# Shaping a nanobody against ribonuclease VapC

The target, ribonuclease VapC from Alphaproteobacteria: MVIDGSAIVAFLRGDAHAERIEALLDDSPACHISAVTMVECRALLLARFGEEMLREFEKLVERAGIIIRPFDRVQSALAFNAYRRFGRGCGHPAQLSLTDCAAYALARSLDVPLLYTGQDFALTDVEPALV

The starting nanobody: EVQLVESGGGLVQAGGFLRLSCELRGSSFRLFSAAWFRQAPGKEREFVAGMGMFGDSTEFVKGRFTISRDNAKSTVYLQMSSLKPEDTAIYFCARWHVVLGLSSEENYKYWGRGTQVTVSS

Predicted complex (target, then binder):
């Protein structure tokens, strides 16, 4: 499965989804994260929660064996097509950000579910990992 | 149903040692943070020791107590040494997905019922 930043934040904050997210991380044979999602998470966690939370995020990625995937030319095209269909300001209720589209593109390129929280991706055609 | 079961309390002479155990039952969640709190009669509950989700954020109160974990047994320990009569209290185990604020009792969802430690002079 591919991991969106929304699931990372939900897990590290210990919200209502944290137990279910941990179960999926334990049970999944391979977990992937876009390099774009990595920079988004690092910046967000540092700015909002500080260095200690950023360090806990780095430990999570390492110890859960999460594979960081480069953002390549194929994903660039998939992400742009997702932005045209579901993007913020395109008239679609999903209102995906550009970084959301990068996570979407990785999930579509690998043909695997996306692990996310919230409603934005639920309004797209991506397969959810958290049902 | 998720439960925390404490054991290992009892009566011990001053200068002695005890090891408290806290077993997580009804769950296999291995990434929970853990903490020990204590409450003496007529006093507020206070933080004793805590361990982060990955085991490398450990805090020790007064240097006499050590927290550890055994993930294979879903168990967290409090090793208590050089015990003093002022350590007499009910000791509580707490666990949750706590990343920041390990010493703040409001951050923990699951709590044990407590185990009594009594240190005689």
């Amino acid at each position: 499965m591919v991991i969106d930043g929304s699931a990372i934040v939900a897990f590290l904050r210990g919200d209502a989804h944290a137990e279910r997210i941990e179960a999926l991380l334990d049970d999944s044979p391979a977990c992937h994260i876009s390099a774009v999602t990595m920079v988004e998470c690092r910046a967000l966690l540092l700015a909002r929660f500080g260095e200690e939370m950023l360090r806990e995020f780095e430990k999570l990625v390492e110890r859960a064996g999460i594979i960081i995937r480069p953002f390549d030319r194929v994903q660039s095209a998939l992400a742009f097509n997702a932005y045209r269909r579901f993007g913020r300001g395109c008239g679609h209720p999903a209102q995906l950000s550009l970084t959301d589209c990068a996570a979407y593109a990785l999930a579509r390129s690998l043909d695997v579910p996306l692990l996310y929280t919230g409603q934005d991706f639920a309004l797209t055609d991506v397969e959810p990992a958290l049902v | 149903e998720v439960q925390l079961v404490e054991s290992g309390g009892g009566l011990v002479q001053a200068g002695g040692f005890l090891r408290l155990s806290c077993e997580l039952r009804g769950s296999s969640f291995r990434l929970f943070s853990a903490a020990w709190f204590r409450q003496a009669p007529g006093k507020e509950r206070e933080f004793v020791a805590g361990m982060g989700m990955f085991g490398d954020s450990t805090e020790f109160v007064k240097g006499r107590f050590t927290i550890s974990r055994d993930n294979a047994k879903s168990t967290v320990y409090l090793q208590m040494s050089s015990l003093k009569p002022e350590d007499t209290a009910i000791y509580f185990c707490a666990r949750w997905h706590v990343v920041l604020g390990l010493s703040s009792e409001e951050n923990y969802k699951y709590w044990g019922r407590g185990t009594q430690v009594t240190v005689s002079s």

The site on the target is mostly helical. It offers hydrophobic side chains (F11, L12, F49, M53, L60), many acids (including E19, E22, D26, E52 and E56), the bases K59 and R63, and a loop at G14. Numbering runs sequentially along each chain, not by an antibody scheme.

All structures and binding outcomes here are computed predictions, not laboratory measurements. Each mutant is compared with the parent sequence, the best design so far. The first parent is the starting nanobody, which cannot be placed reliably on the target.

## The CDR3 and CDR1 loops

Is the binder weaker or stronger with L to Y at position 100, a CDR3 residue with no established contacts? Weaker, by prediction. The mutant also lacks a reliable placement, so no contact explains the loss.

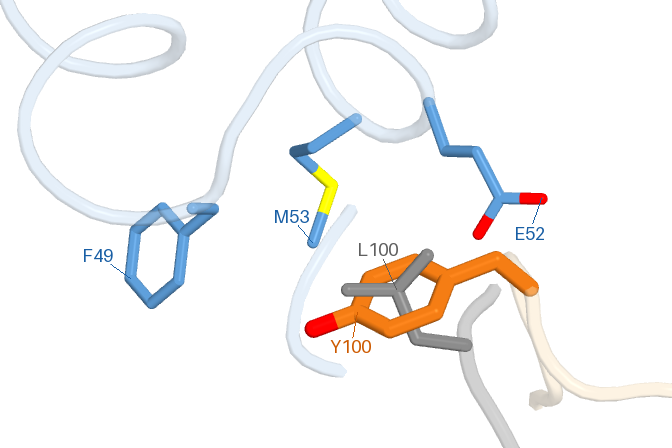
L to Y at position 100 near target F49, E52 and M53, with the old side chain gray, the new one orange and target residues blue. Dashes in these pictures mark polar contacts in a single prediction; a bond that most other predictions lack is treated as absent in the text.

Does F to L at position 29, in CDR1 and likewise without known partners, give tighter, looser or the same binding? About the same is predicted. The binder now settles with L29 against target E19, E22 and A23, but the mutation is not kept.

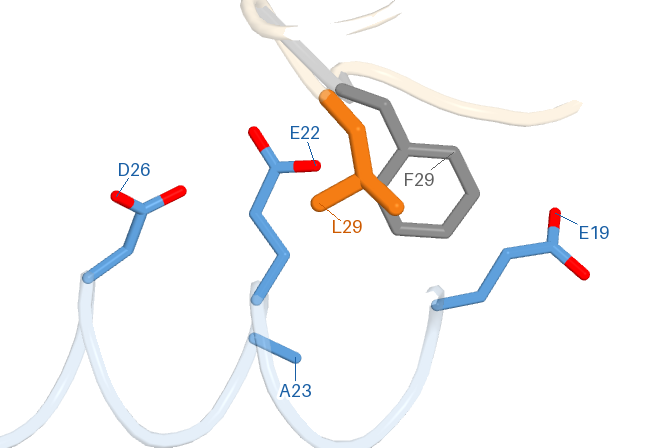
F to L at position 29, with target E19, E22, A23 and D26.

Does F to M at position 32, another CDR1 residue with undefined contacts, make the binder less effective? No, it is predicted to be far more effective, and this mutant becomes the parent sequence. M32 rests on target E19 in a well-defined complex. A slim, flexible side chain may fit there more easily than a rigid ring.

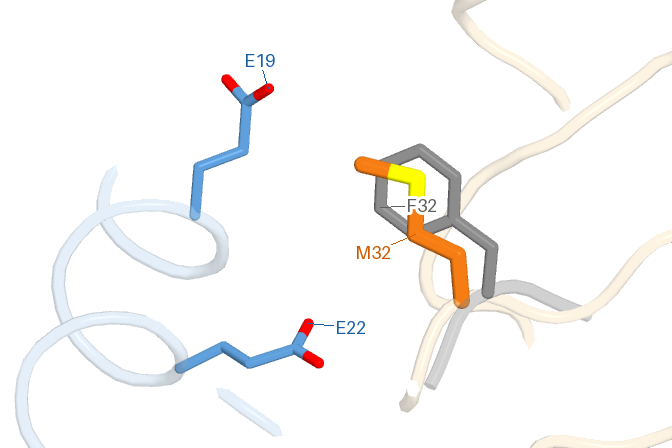
F to M at position 32, with target E19 and E22.

Binder F29 now touches target E19, E22 and A23, while binder L31 touches target F11 and E22 and hydrogen-bonds to E22 through its backbone. Is binding weaker or stronger with F to L at position 29 plus L to F at position 31? Stronger in the prediction, and both mutations enter the parent sequence.

F31 keeps the leucine's contacts and adds target L60, R63 and A64. L29 gives up target A23, and binder F54 gains target E56. The ring at 31 plausibly fills a hydrophobic recess, though the two mutations' shares cannot be separated.

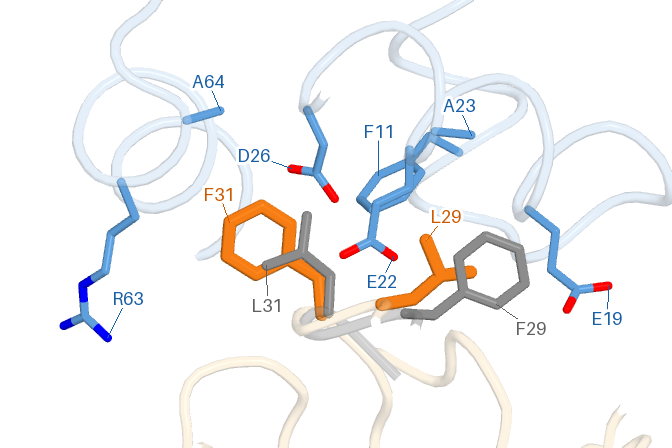
F to L at position 29 and L to F at position 31, with target F11, E19, E22, A23, R63 and A64.

## CDR2 and CDR1 along the target helices

Binder D56, in CDR2, lies against target K59 and forms salt bridges with K59 and R63, close to the like charge of target E56. What is the verdict on D to E at position 56? Looser binding is predicted. The glutamate stays near that acid and keeps only the K59 bridge, while binder F54 loses target E56. The extra carbon seems to misplace the charge.

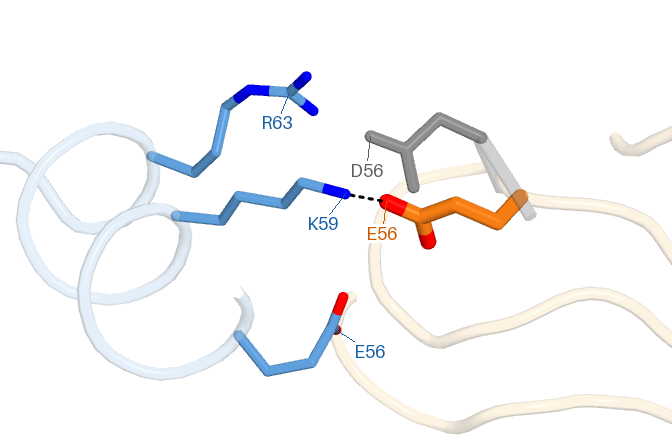
D to E at position 56, with target E56, K59 and R63.

Does F to W at position 31, where the ring meets target F11, E22, L60, R63 and A64, make the binder less effective? No, it is modelled as about equally effective, and F31 stays. Tryptophan retains these contacts and adds target L25, suggesting that there is spare room but little reward for filling it.

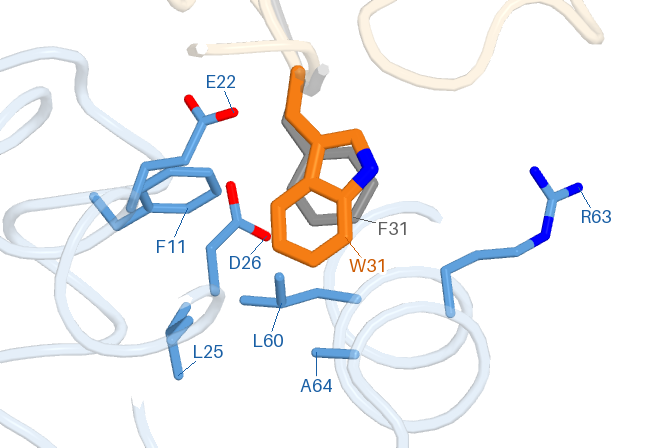
F to W at position 31, with target F11, E22, L25, L60, R63 and A64.

Is the binder weaker or stronger with L to K at position 29, where leucine leans on target E19 and E22? Weaker, as computed. Lysine keeps both contacts and even forms a salt bridge with E19. That bridge may not repay the cost of drawing a charge partly out of water.

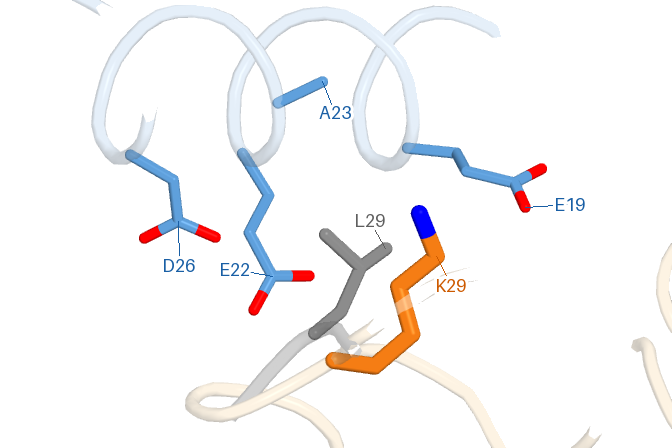
L to K at position 29, with target E19, E22, A23 and D26.

## CDR3 and CDR2 across the site

Binder V99, in CDR3, nestles against target L12, M53 and E56. Is binding tighter, looser or the same with V to I at position 99? Much looser, the prediction says. Isoleucine touches the same residues, but binder H97 loses target E19 and binder D56 sits farther from target E56. An added methyl group in a snug space probably shifts the binder.

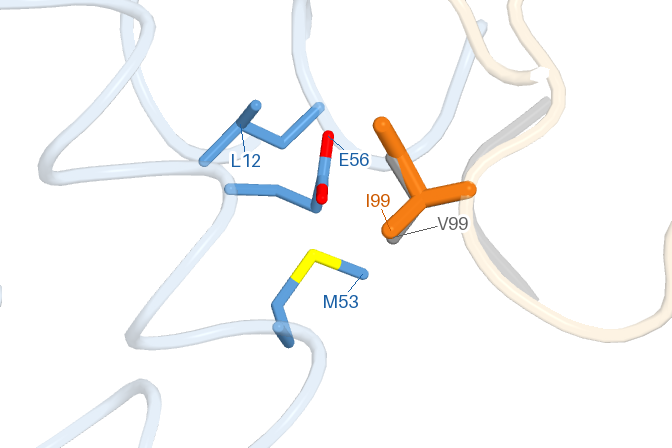
V to I at position 99, with target L12, M53 and E56.

Does Y to H at position 110, where the CDR3 tyrosine both lies against and hydrogen-bonds to target E19, make the binder less effective? Yes, predicted binding falls. Histidine keeps the hydrogen bond without the packing, and binder F31 loses target L60. The larger ring appears to matter beyond its polar tip.

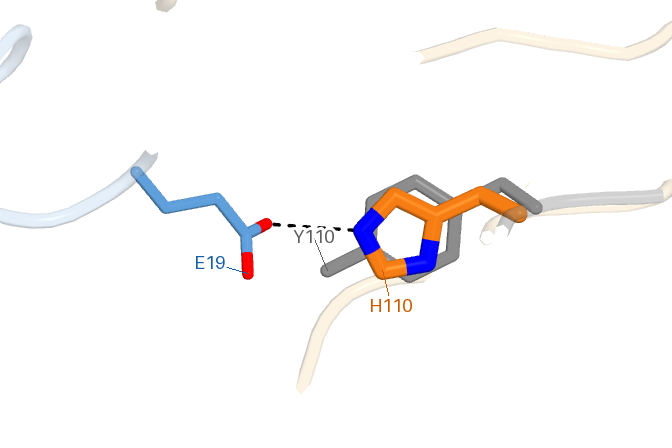
Y to H at position 110, with target E19.

Is the binder weaker or stronger with D to Y at position 56, replacing the partner of target K59 and R63? Far weaker, by prediction. Tyrosine touches target E52 instead, and binder F31 loses target L60. New backbone hydrogen bonds, from binder M53 to target E56 and binder H97 to target G14, apparently cannot replace the salt bridges.

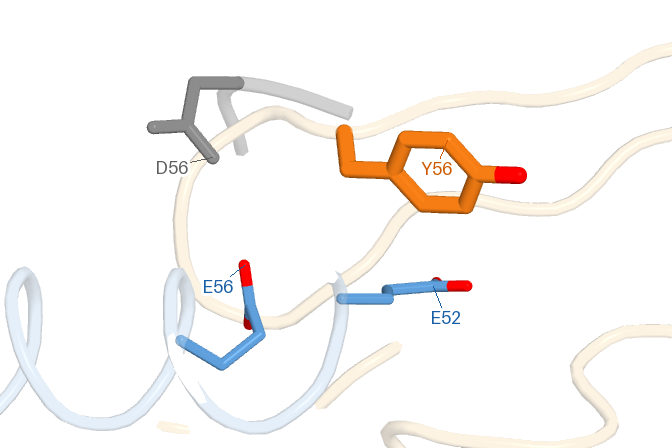
D to Y at position 56 near target E52 and E56, with the old binder overlaid on the new pose.

Binder H97, in CDR3, touches target F11, A18 and E19 and hydrogen-bonds to target E22. What is the verdict on H to R at position 97? Computed binding is far looser. Arginine forms a salt bridge with E22 but leaves A18. Target E19 loses its bridge to binder K109 and its packing with binder Y110, and binder F31 loses target L60. Shape seems to count for more here than opposite charge.

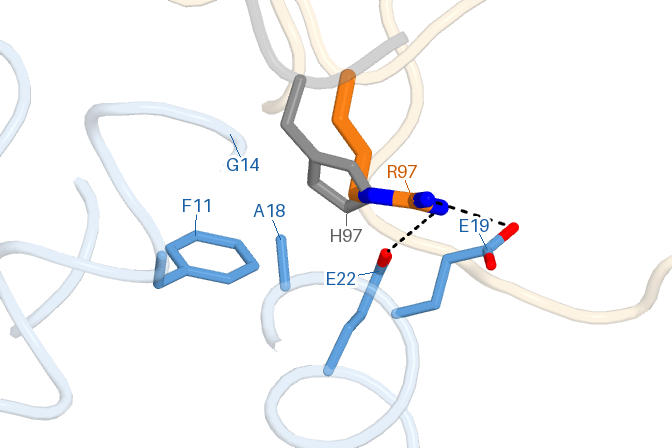
H to R at position 97, with target F11, G14, A18, E19 and E22.

Does D to W at position 56, again replacing the acid paired with target K59 and R63, make the binder less effective? Yes, far less in the prediction. Tryptophan lies on target E52 and M53. Binder H97 trades target E19 for a backbone hydrogen bond with target G14, and binder L100 loses target E52. As with tyrosine, lost salt bridges and added bulk are the likely causes.

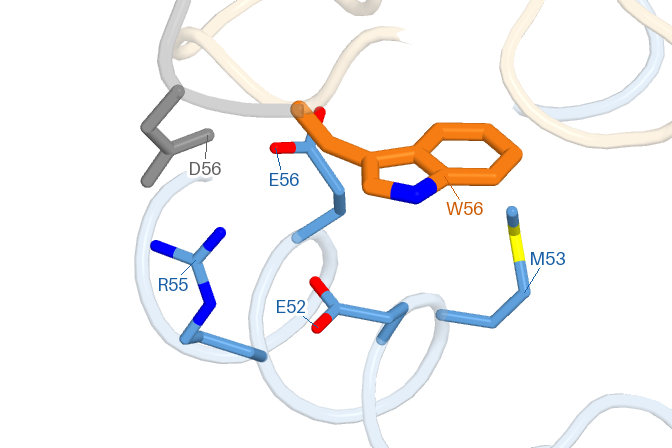
D to W at position 56 near target E52, M53, R55 and E56, with the old binder overlaid on the new pose.

Is binding weaker or stronger with V to T at position 99, where valine meets target L12, M53 and E56? Neither, as modelled, so V99 stays. Threonine keeps those contacts and hydrogen-bonds to the L12 backbone, while binder K109 loses its bridge to target E19. Threonine is about the size of valine, which supports the idea that size is the constraint here.

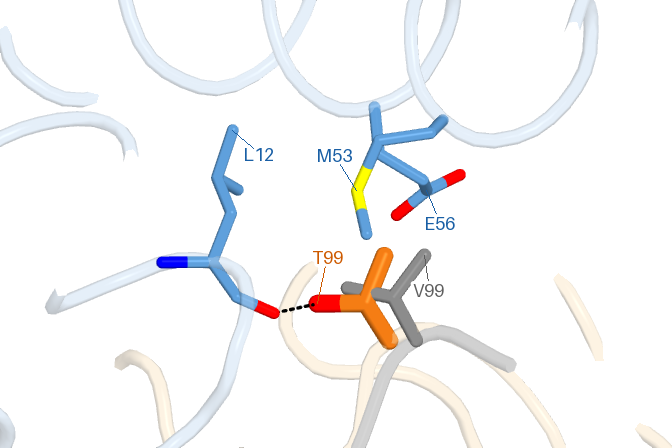
V to T at position 99, with target L12, M53 and E56.

Is binding tighter, looser or the same with H to Y at position 97, where histidine contacts target F11, A18 and E19 and hydrogen-bonds to E22? Far tighter binding is predicted, and this mutant becomes the parent sequence. Tyrosine preserves these interactions and also presses against E22, although binder K109 loses its bridge to target E19. The larger ring probably fills the space better while still offering a hydrogen bond.

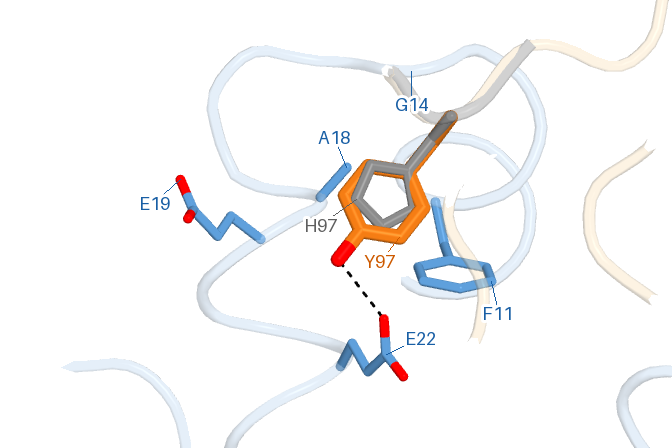
H to Y at position 97, with target F11, G14, A18, E19 and E22.

Binder Y97 now sits among target F11, A18, E19 and E22, and binder L100 against target F49, E52 and M53. Does Y to E at position 97 together with L to F at position 100 make the binder less effective? Yes, predicted binding is far worse, and the complex is no longer reliably defined. Repulsion from target E19 and E22 is a plausible cause, but the ring at 100 may contribute too.

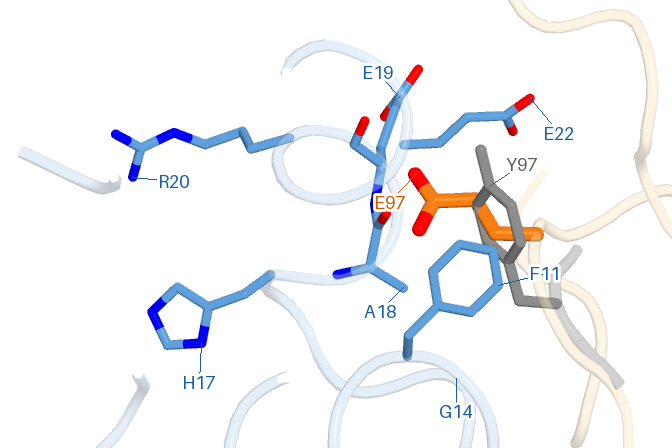
Y to E at position 97 near target F11, A18, E19 and E22, with the mutant overlaid on the parent's pose.

## The CDR1 edge

In this parent sequence, binder L29 touches target E19, E22 and A23. Is binding weaker or stronger with L to Q at position 29? Neither, by prediction, and leucine stays. Glutamine touches only E22, and binder M32 loses target E19, so the lost contacts seem dispensable in this setting.

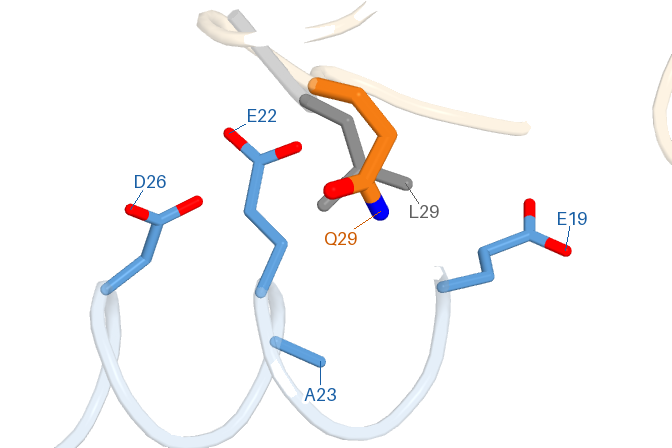
L to Q at position 29, with target E19, E22, A23 and D26.

What is the verdict on L to W at position 29, replacing that same leucine beside target E19, E22 and A23? Computed binding is about the same, and the parent sequence stands. Tryptophan only grazes E22, and binder M32 again loses target E19. Position 29 appears to carry little of the interface.

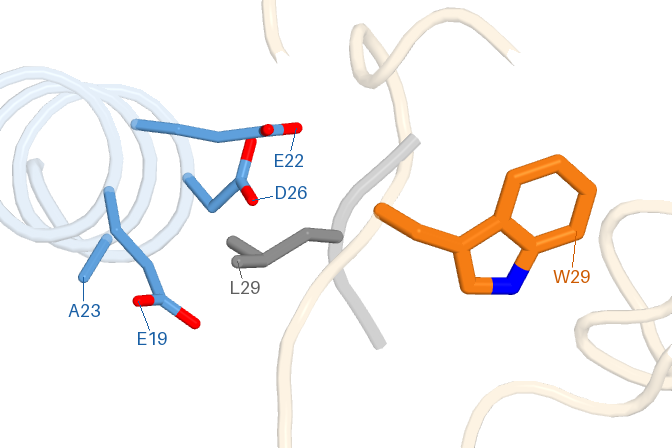
L to W at position 29, with target E19, E22, A23 and D26.

## The whole interface

The best design overall: EVQLVESGGGLVQAGGFLRLSCELRGSSLRFMSAAWFRQAPGKEREFVAGMGMFGDSTEFVKGRFTISRDNAKSTVYLQMSSLKPEDTAIYFCARWYVVLGLSSEENYKYWGRGTQVTVSS

It carries F to L at position 29, L to F at position 31, F to M at position 32 and H to Y at position 97. It is predicted to bind far better than the starting nanobody, through a confidently modelled interface.

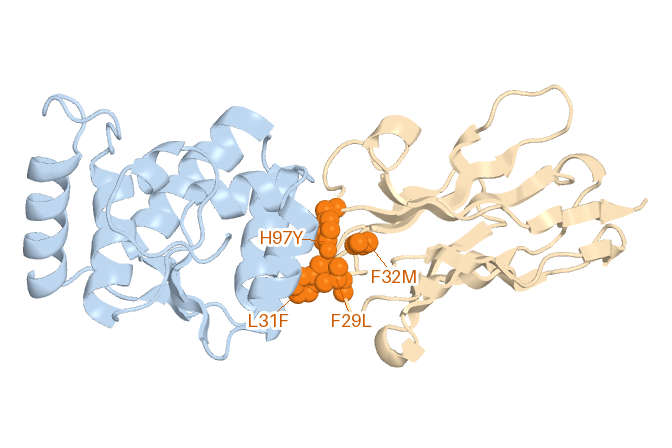
The final complex, with the target pale blue, the binder pale orange and side chains that differ from the start as orange spheres.

What does this target want from a binder? The predictions favor aromatic rings around target F11 and E22: a hydrogen-bonding tyrosine at binder position 97, and phenylalanine or tryptophan at 31. Beside target E19, they favor methionine over phenylalanine at 32 and tyrosine over histidine at 110. They also favor aspartate at 56, pairing with target K59 and R63, and a small branched residue, valine or threonine, at 99.

Binder L100 covers target F49, E52 and M53. Untested binder residues complete the modelled interface: R30 pairs with target D26, M53 touches target F11, F54 lies along the target helix from E56 to R63, and W96 hydrogen-bonds to the backbone of target G14.

The predictions disfavor a longer acid or a large ring at binder position 56, isoleucine at 99 and arginine at 97. Glutamate at 97 and rings at 100 are also suspect, on less direct evidence. Position 29 tolerates varied neutral side chains but not lysine. Although the site is rich in acids, the predictions reward a close fit over added positive charge.